Reading mutations in a minibinder designed against SatD

The target is a SatD family protein from Gammaproteobacteria, possibly a single domain of it: MIGDLVASRRSSLRQQLQEQLKQALDDLNQDRTGLTSPYTITLGDEFQVVYEQADRVFADCLAIAAAVYPVRMRFSLSLGEISTELNPDQALGMDGPAFYQARDGIDQLKRSGELFRLAGLNDAEQPLATGGLGLFSHQLNKWNANRLHILNRLLQDWRVERIAEELNISEQAVYKNINSGGLHAVIRLLTALTQTLNESMRGRAC

The starting binder is: HPMPEYNPGYTPADRREYRRGLKIIILEAMTEIIENIARQSPPGDEDDAEIIAYLTAAVARSARRLQ

Every structure and outcome here is a computed prediction, with no measured affinity behind it.

The first candidate carries H1S and I25F, and is expected to bind about as well as the starting design. Binder position 1 has no steady contact either way. On the first helix, F25 keeps the isoleucine's contact with target A192 and reaches R188, but neighbouring I26 loses target L128, L189 and L193. The ring may simply trade one patch of packing for another. The start remains the running best.

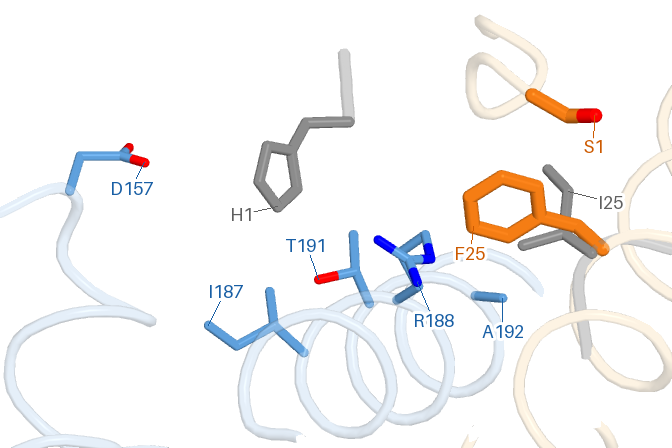
I25F and H1S with target R188, T191 and A192, showing old side chains in gray, new ones in orange and target residues in blue. In every panel, a dashed line is a polar contact in that particular model; the text counts only contacts that most of the models share.

H1Q, I51Y and L55D together also leave predicted binding about level, and are not kept. Q1 stays off the target. On the second helix, Y51 lies against target H138 as isoleucine did, while D55 keeps target L135 but loses G131. Tolerance of a charge at 55 suggests a partly exposed position.

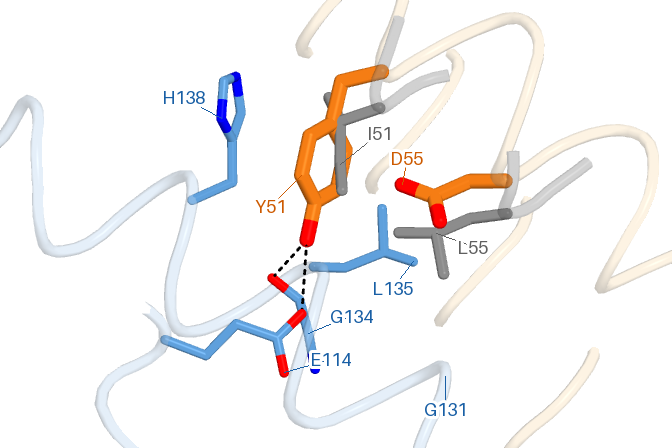
L55D and I51Y with target G131, L135 and H138.

I33D is expected to hurt badly. Binder I33 sits among target L135, A185, V186 and L189, and with aspartate there the complex has no reliable modelled pose. The likely cause is the cost of stripping water from a charge and burying it among nonpolar side chains.

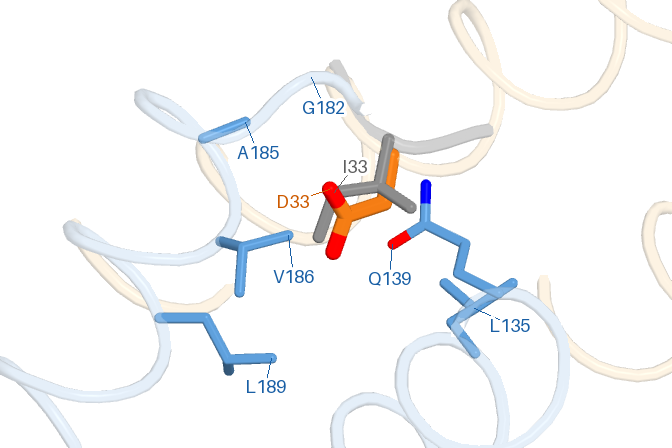
I33D with target L135, A185, V186 and L189.

Combining Y18P with I33V is expected to hurt. Proline gives up the tyrosine's contact with target E199 and tends to disturb a helix. V33, a carbon shorter than isoleucine, no longer reaches target L189, and binder L22, K23 and I26 also lose some packing. Either mutation could be responsible.

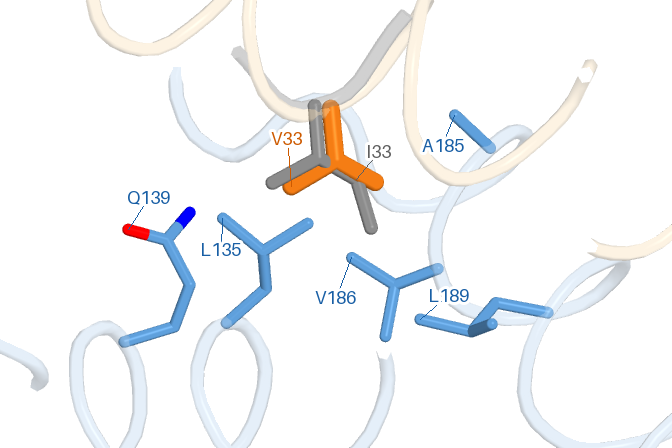
I33V with target L135, A185, V186 and L189.

With A29L and I33P, the expected harm is severe, and the binder cannot be placed with confidence. Leucine may crowd the spot where A29 meets target R188 and L189, while proline removes a backbone hydrogen bond in mid-helix along with the isoleucine side chain. Their effects cannot be separated.

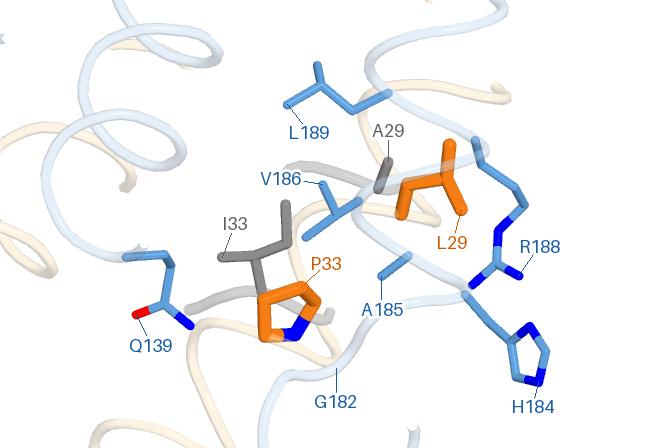
I33P and A29L, laid onto the earlier design's pose, with target A185, V186, R188 and L189.

K23R with S62Q is expected to help, and becomes the running best. R23 lies against target A124, E125 and L128, just as lysine did, and Q62 takes over serine's contact with L128. Arginine's broad charged tip may suit the acidic E125, and glutamine may cover more of L128, but the unchanged partners leave the cause open.

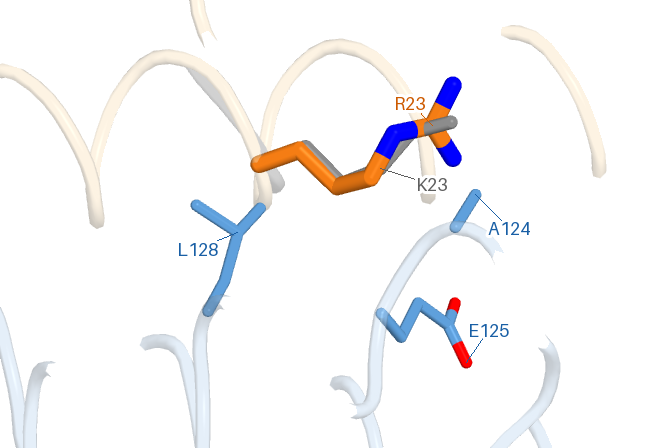
K23R with target A124, E125 and L128.

The next candidate, M30L with Q62N, is expected to hurt. Binder M30 lies across target G131, G132 and L135, where the glycines let a flexible side chain approach the helix closely. Branched L30 keeps only G132 and picks up L189. The shorter N62 leaves target L128 and just grazes P127. Both changes plausibly loosen the fit.

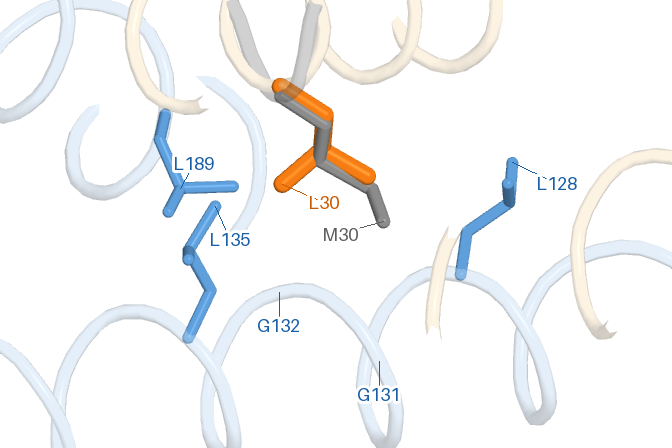
M30L with target G131, G132, L135 and L189.

On its own, Q40M is expected to help. Near the end of the binder's first helix, glutamine only brushes target S180, whereas methionine rests against it. A flexible nonpolar side chain probably settles there more readily than an amide that prefers water. M40 joins R23 and Q62 in the running best.

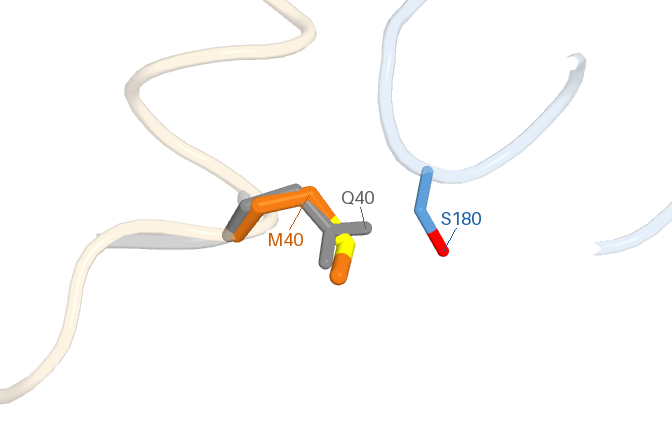
Q40M with target S180.

M3W, L22N and R39F as a set are expected to hurt. Position 3 stays clear of the target. L22 packs against target A192, Q195 and T196, and asparagine exchanges that for a hydrogen bond to T196. F39 loses arginine's hydrogen bond to the backbone of target N179. Both losses are plausible causes, and new contacts from binder Y10 and R15 to target E199 do not compensate.

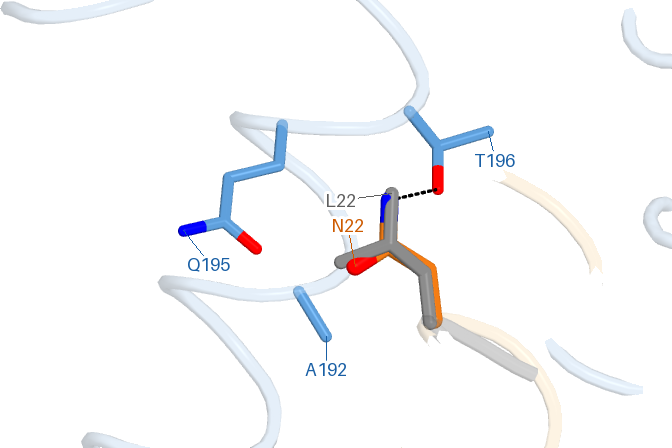
L22N with target A192, Q195 and T196.

The single mutation D48S is expected to hurt. From the second helix, D48 forms a hydrogen bond with target H138 and a salt bridge with K142. Short, neutral serine holds neither, and binder D45 loses its own bridge to K142. This basic patch appears to favor an acidic partner at 48.

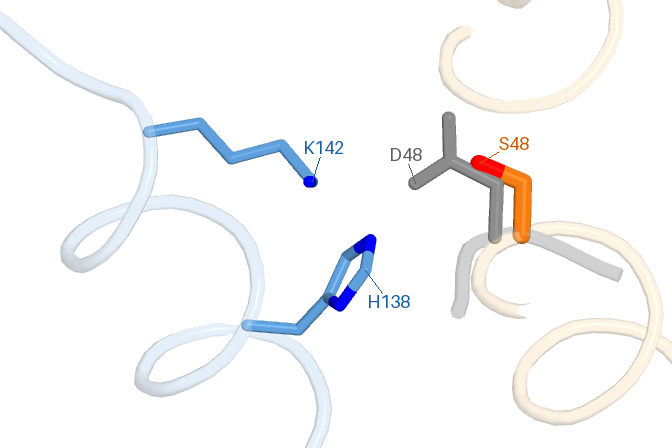
D48S with target H138 and K142.

A candidate with H1L, M3A and I51S is expected to hurt considerably. L1 makes no steady contact and A3 only skims target Q195. S51 still touches target H138 and even adds a hydrogen bond, so the contacts do not explain the drop. Lost bulk is one possibility, since tyrosine was tolerated at 51, but the other mutations may contribute.

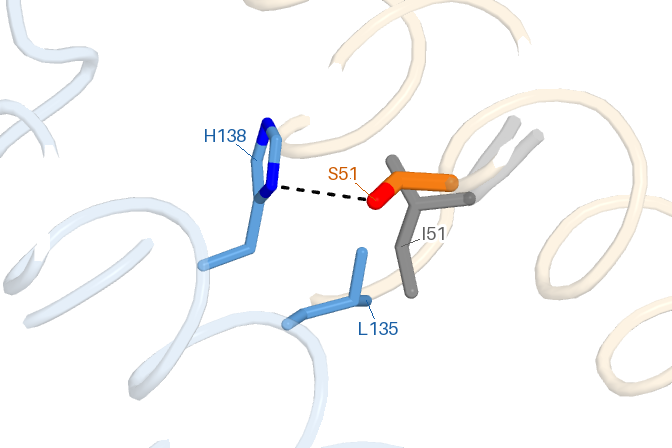
I51S with target L135 and H138.

Pairing I33V with D45W is expected to hurt a great deal. Valine now touches only target A185 and V186, losing L135 and L189. In the loop between the binder's helices, W45 leans on target K142 in place of a salt bridge. Both candidates containing V33 fare worse, which hints at an underfilled pocket, though neither tests it alone.

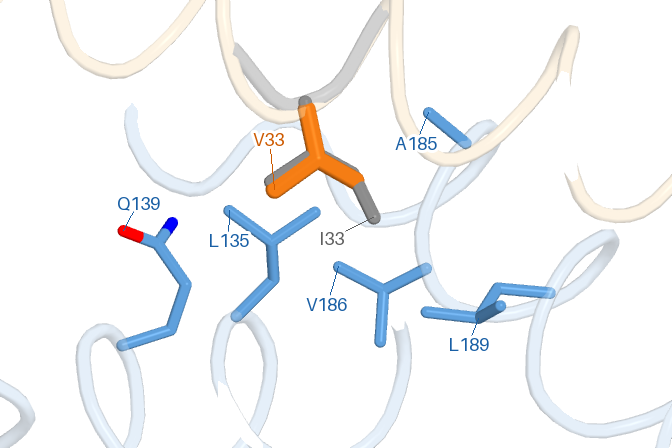
I33V with target L135, A185, V186 and L189.

I37L, D47A and R65K are jointly expected to help, and all are carried into the running best. Leucine shifts position 37 from target Q139 to H138, while binder I33 gains Q139. D47 and R65 have only glancing contacts beforehand, and their replacements have little or none. Binder N36 moves its hydrogen bond from the backbone of target S180 to that of N179, and D45 loses its bridge to K142. Repacking around L37 is a reasonable guess, but no mutation can take sole credit.

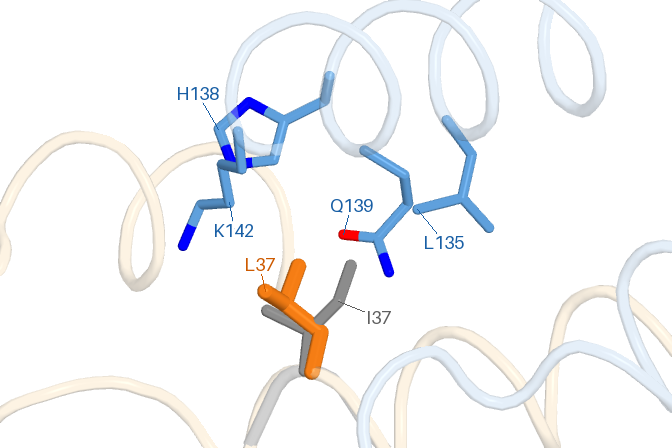
I37L with target H138, Q139 and K142.

Trimming a carbon with I34V is expected to hurt. Both side chains touch target L135, so no partner is lost. Valine may cover that leucine less fully, or support the binder's own helix packing less well.

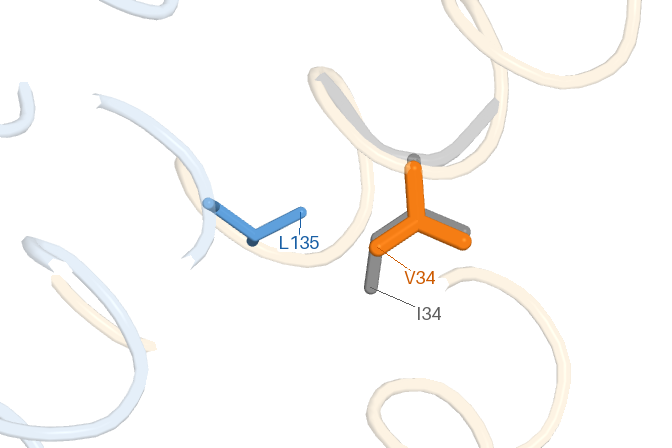
I34V with target L135.

Q62L is expected to hurt sharply. Leucine keeps target L128 and adds P127, and binder L37 picks up target Q139, yet D48 loses its hydrogen bond to H138. The local contacts do not account for the result, though the distant loss might reflect a shifted second helix. Extra nonpolar contact does not guarantee better predicted binding.

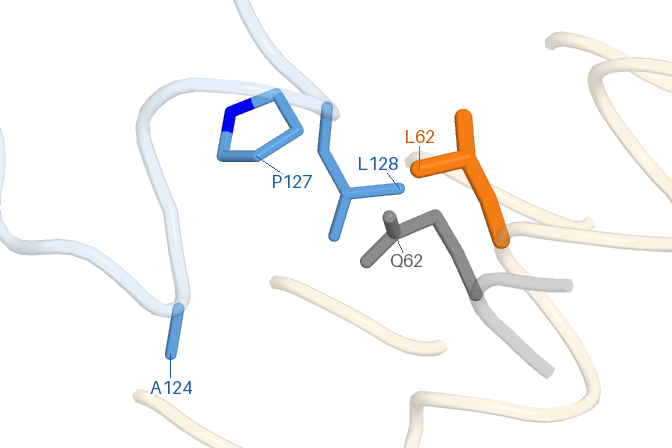
Q62L with target P127 and L128.

Substantial harm is also expected from A29V with D45A. V29 adds target A185 to R188 and L189, but binder I25 loses A192, and N36 and D48 lose their hydrogen bonds to target N179 and H138. Since D45 only grazes target K142 by now, its loss of contact seems minor. Valine wedging the helices apart is the more tempting inference, although it is not isolated.

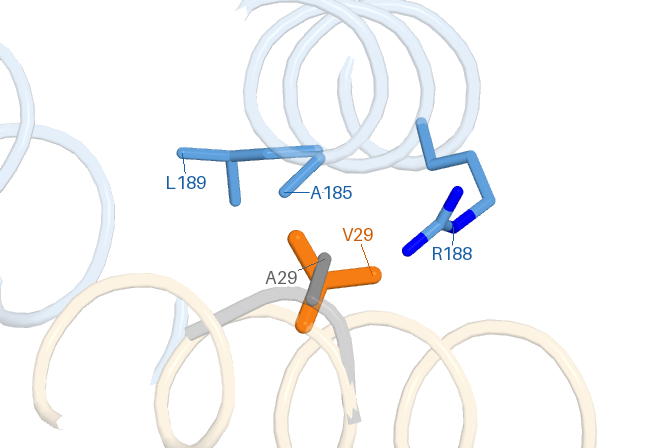
A29V with target A185, R188 and L189.

A29S is expected to make little difference, so alanine stays. Serine sits against the same target residues, R188 and L189. Alongside the leucine and valine candidates, this suggests that small size matters more here than a strictly nonpolar side chain.

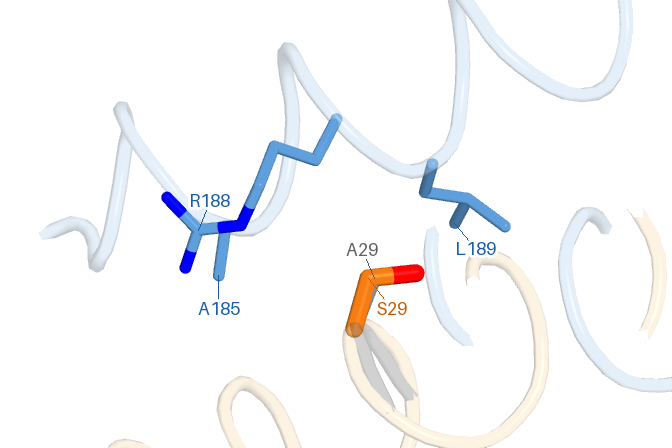
A29S with target A185, R188 and L189.

Y18L, I34M and L37N together are expected to hurt heavily. L18 still meets target E199, and M34 still meets L135. N37 trades packing on target H138 for contact and a hydrogen bond with Q139, while binder N36 switches back from target N179 to S180. The new polar bond may be poor payment for leucine's packing, but all three mutations are suspects.

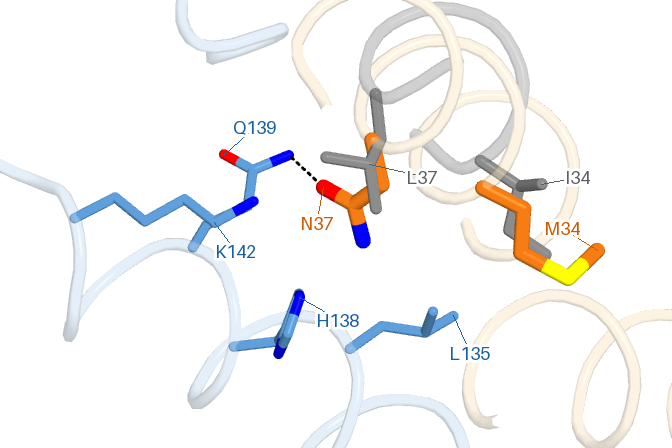
L37N and I34M with target L135, H138 and Q139.

The best design overall carries K23R, I37L, Q40M, D47A, S62Q and R65K. It has a confidently modelled interface and is predicted to bind much better than the start: HPMPEYNPGYTPADRREYRRGLRIIILEAMTEIIENLARMSPPGDEADAEIIAYLTAAVARQARKLQ

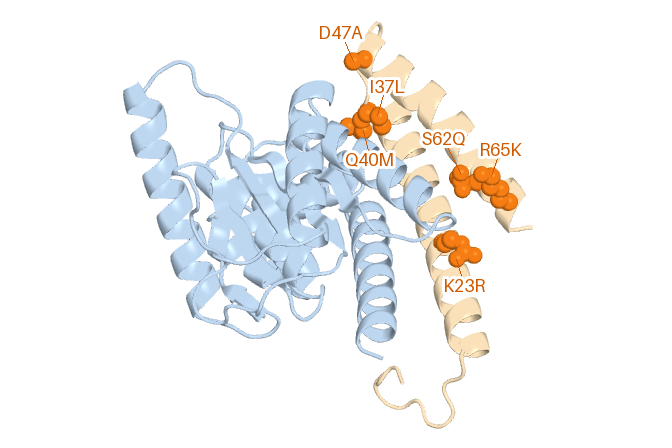
The final complex, with the target in pale blue, the binder in pale orange and side chains that differ from the start as orange spheres.

For this target, the predictions favor a nonpolar stripe along the binder's first helix: L22 and I26 around target A192, M30 over G131 and G132, I33 among L135, A185, V186 and L189, and I34 against L135. They favor alanine or serine at 29 and methionine at 40. L37, R23 and Q62 belong to the best design too, though each arrived with other mutations.

Around that stripe, the models favor complementary charges, most clearly binder D48 facing target H138 and K142. Binder R15, R19 and E32 also pair with target E199, E125 and R188 respectively, but are untested by mutation.

The clearest things to avoid, by these predictions, are a charge at 33, valine at 34, serine at 48 and leucine at 62. Combined mutations also argue, less firmly, against prolines in the first helix, bulk at 29, a smaller side chain at 33 and exchanging nonpolar packing for an isolated hydrogen bond.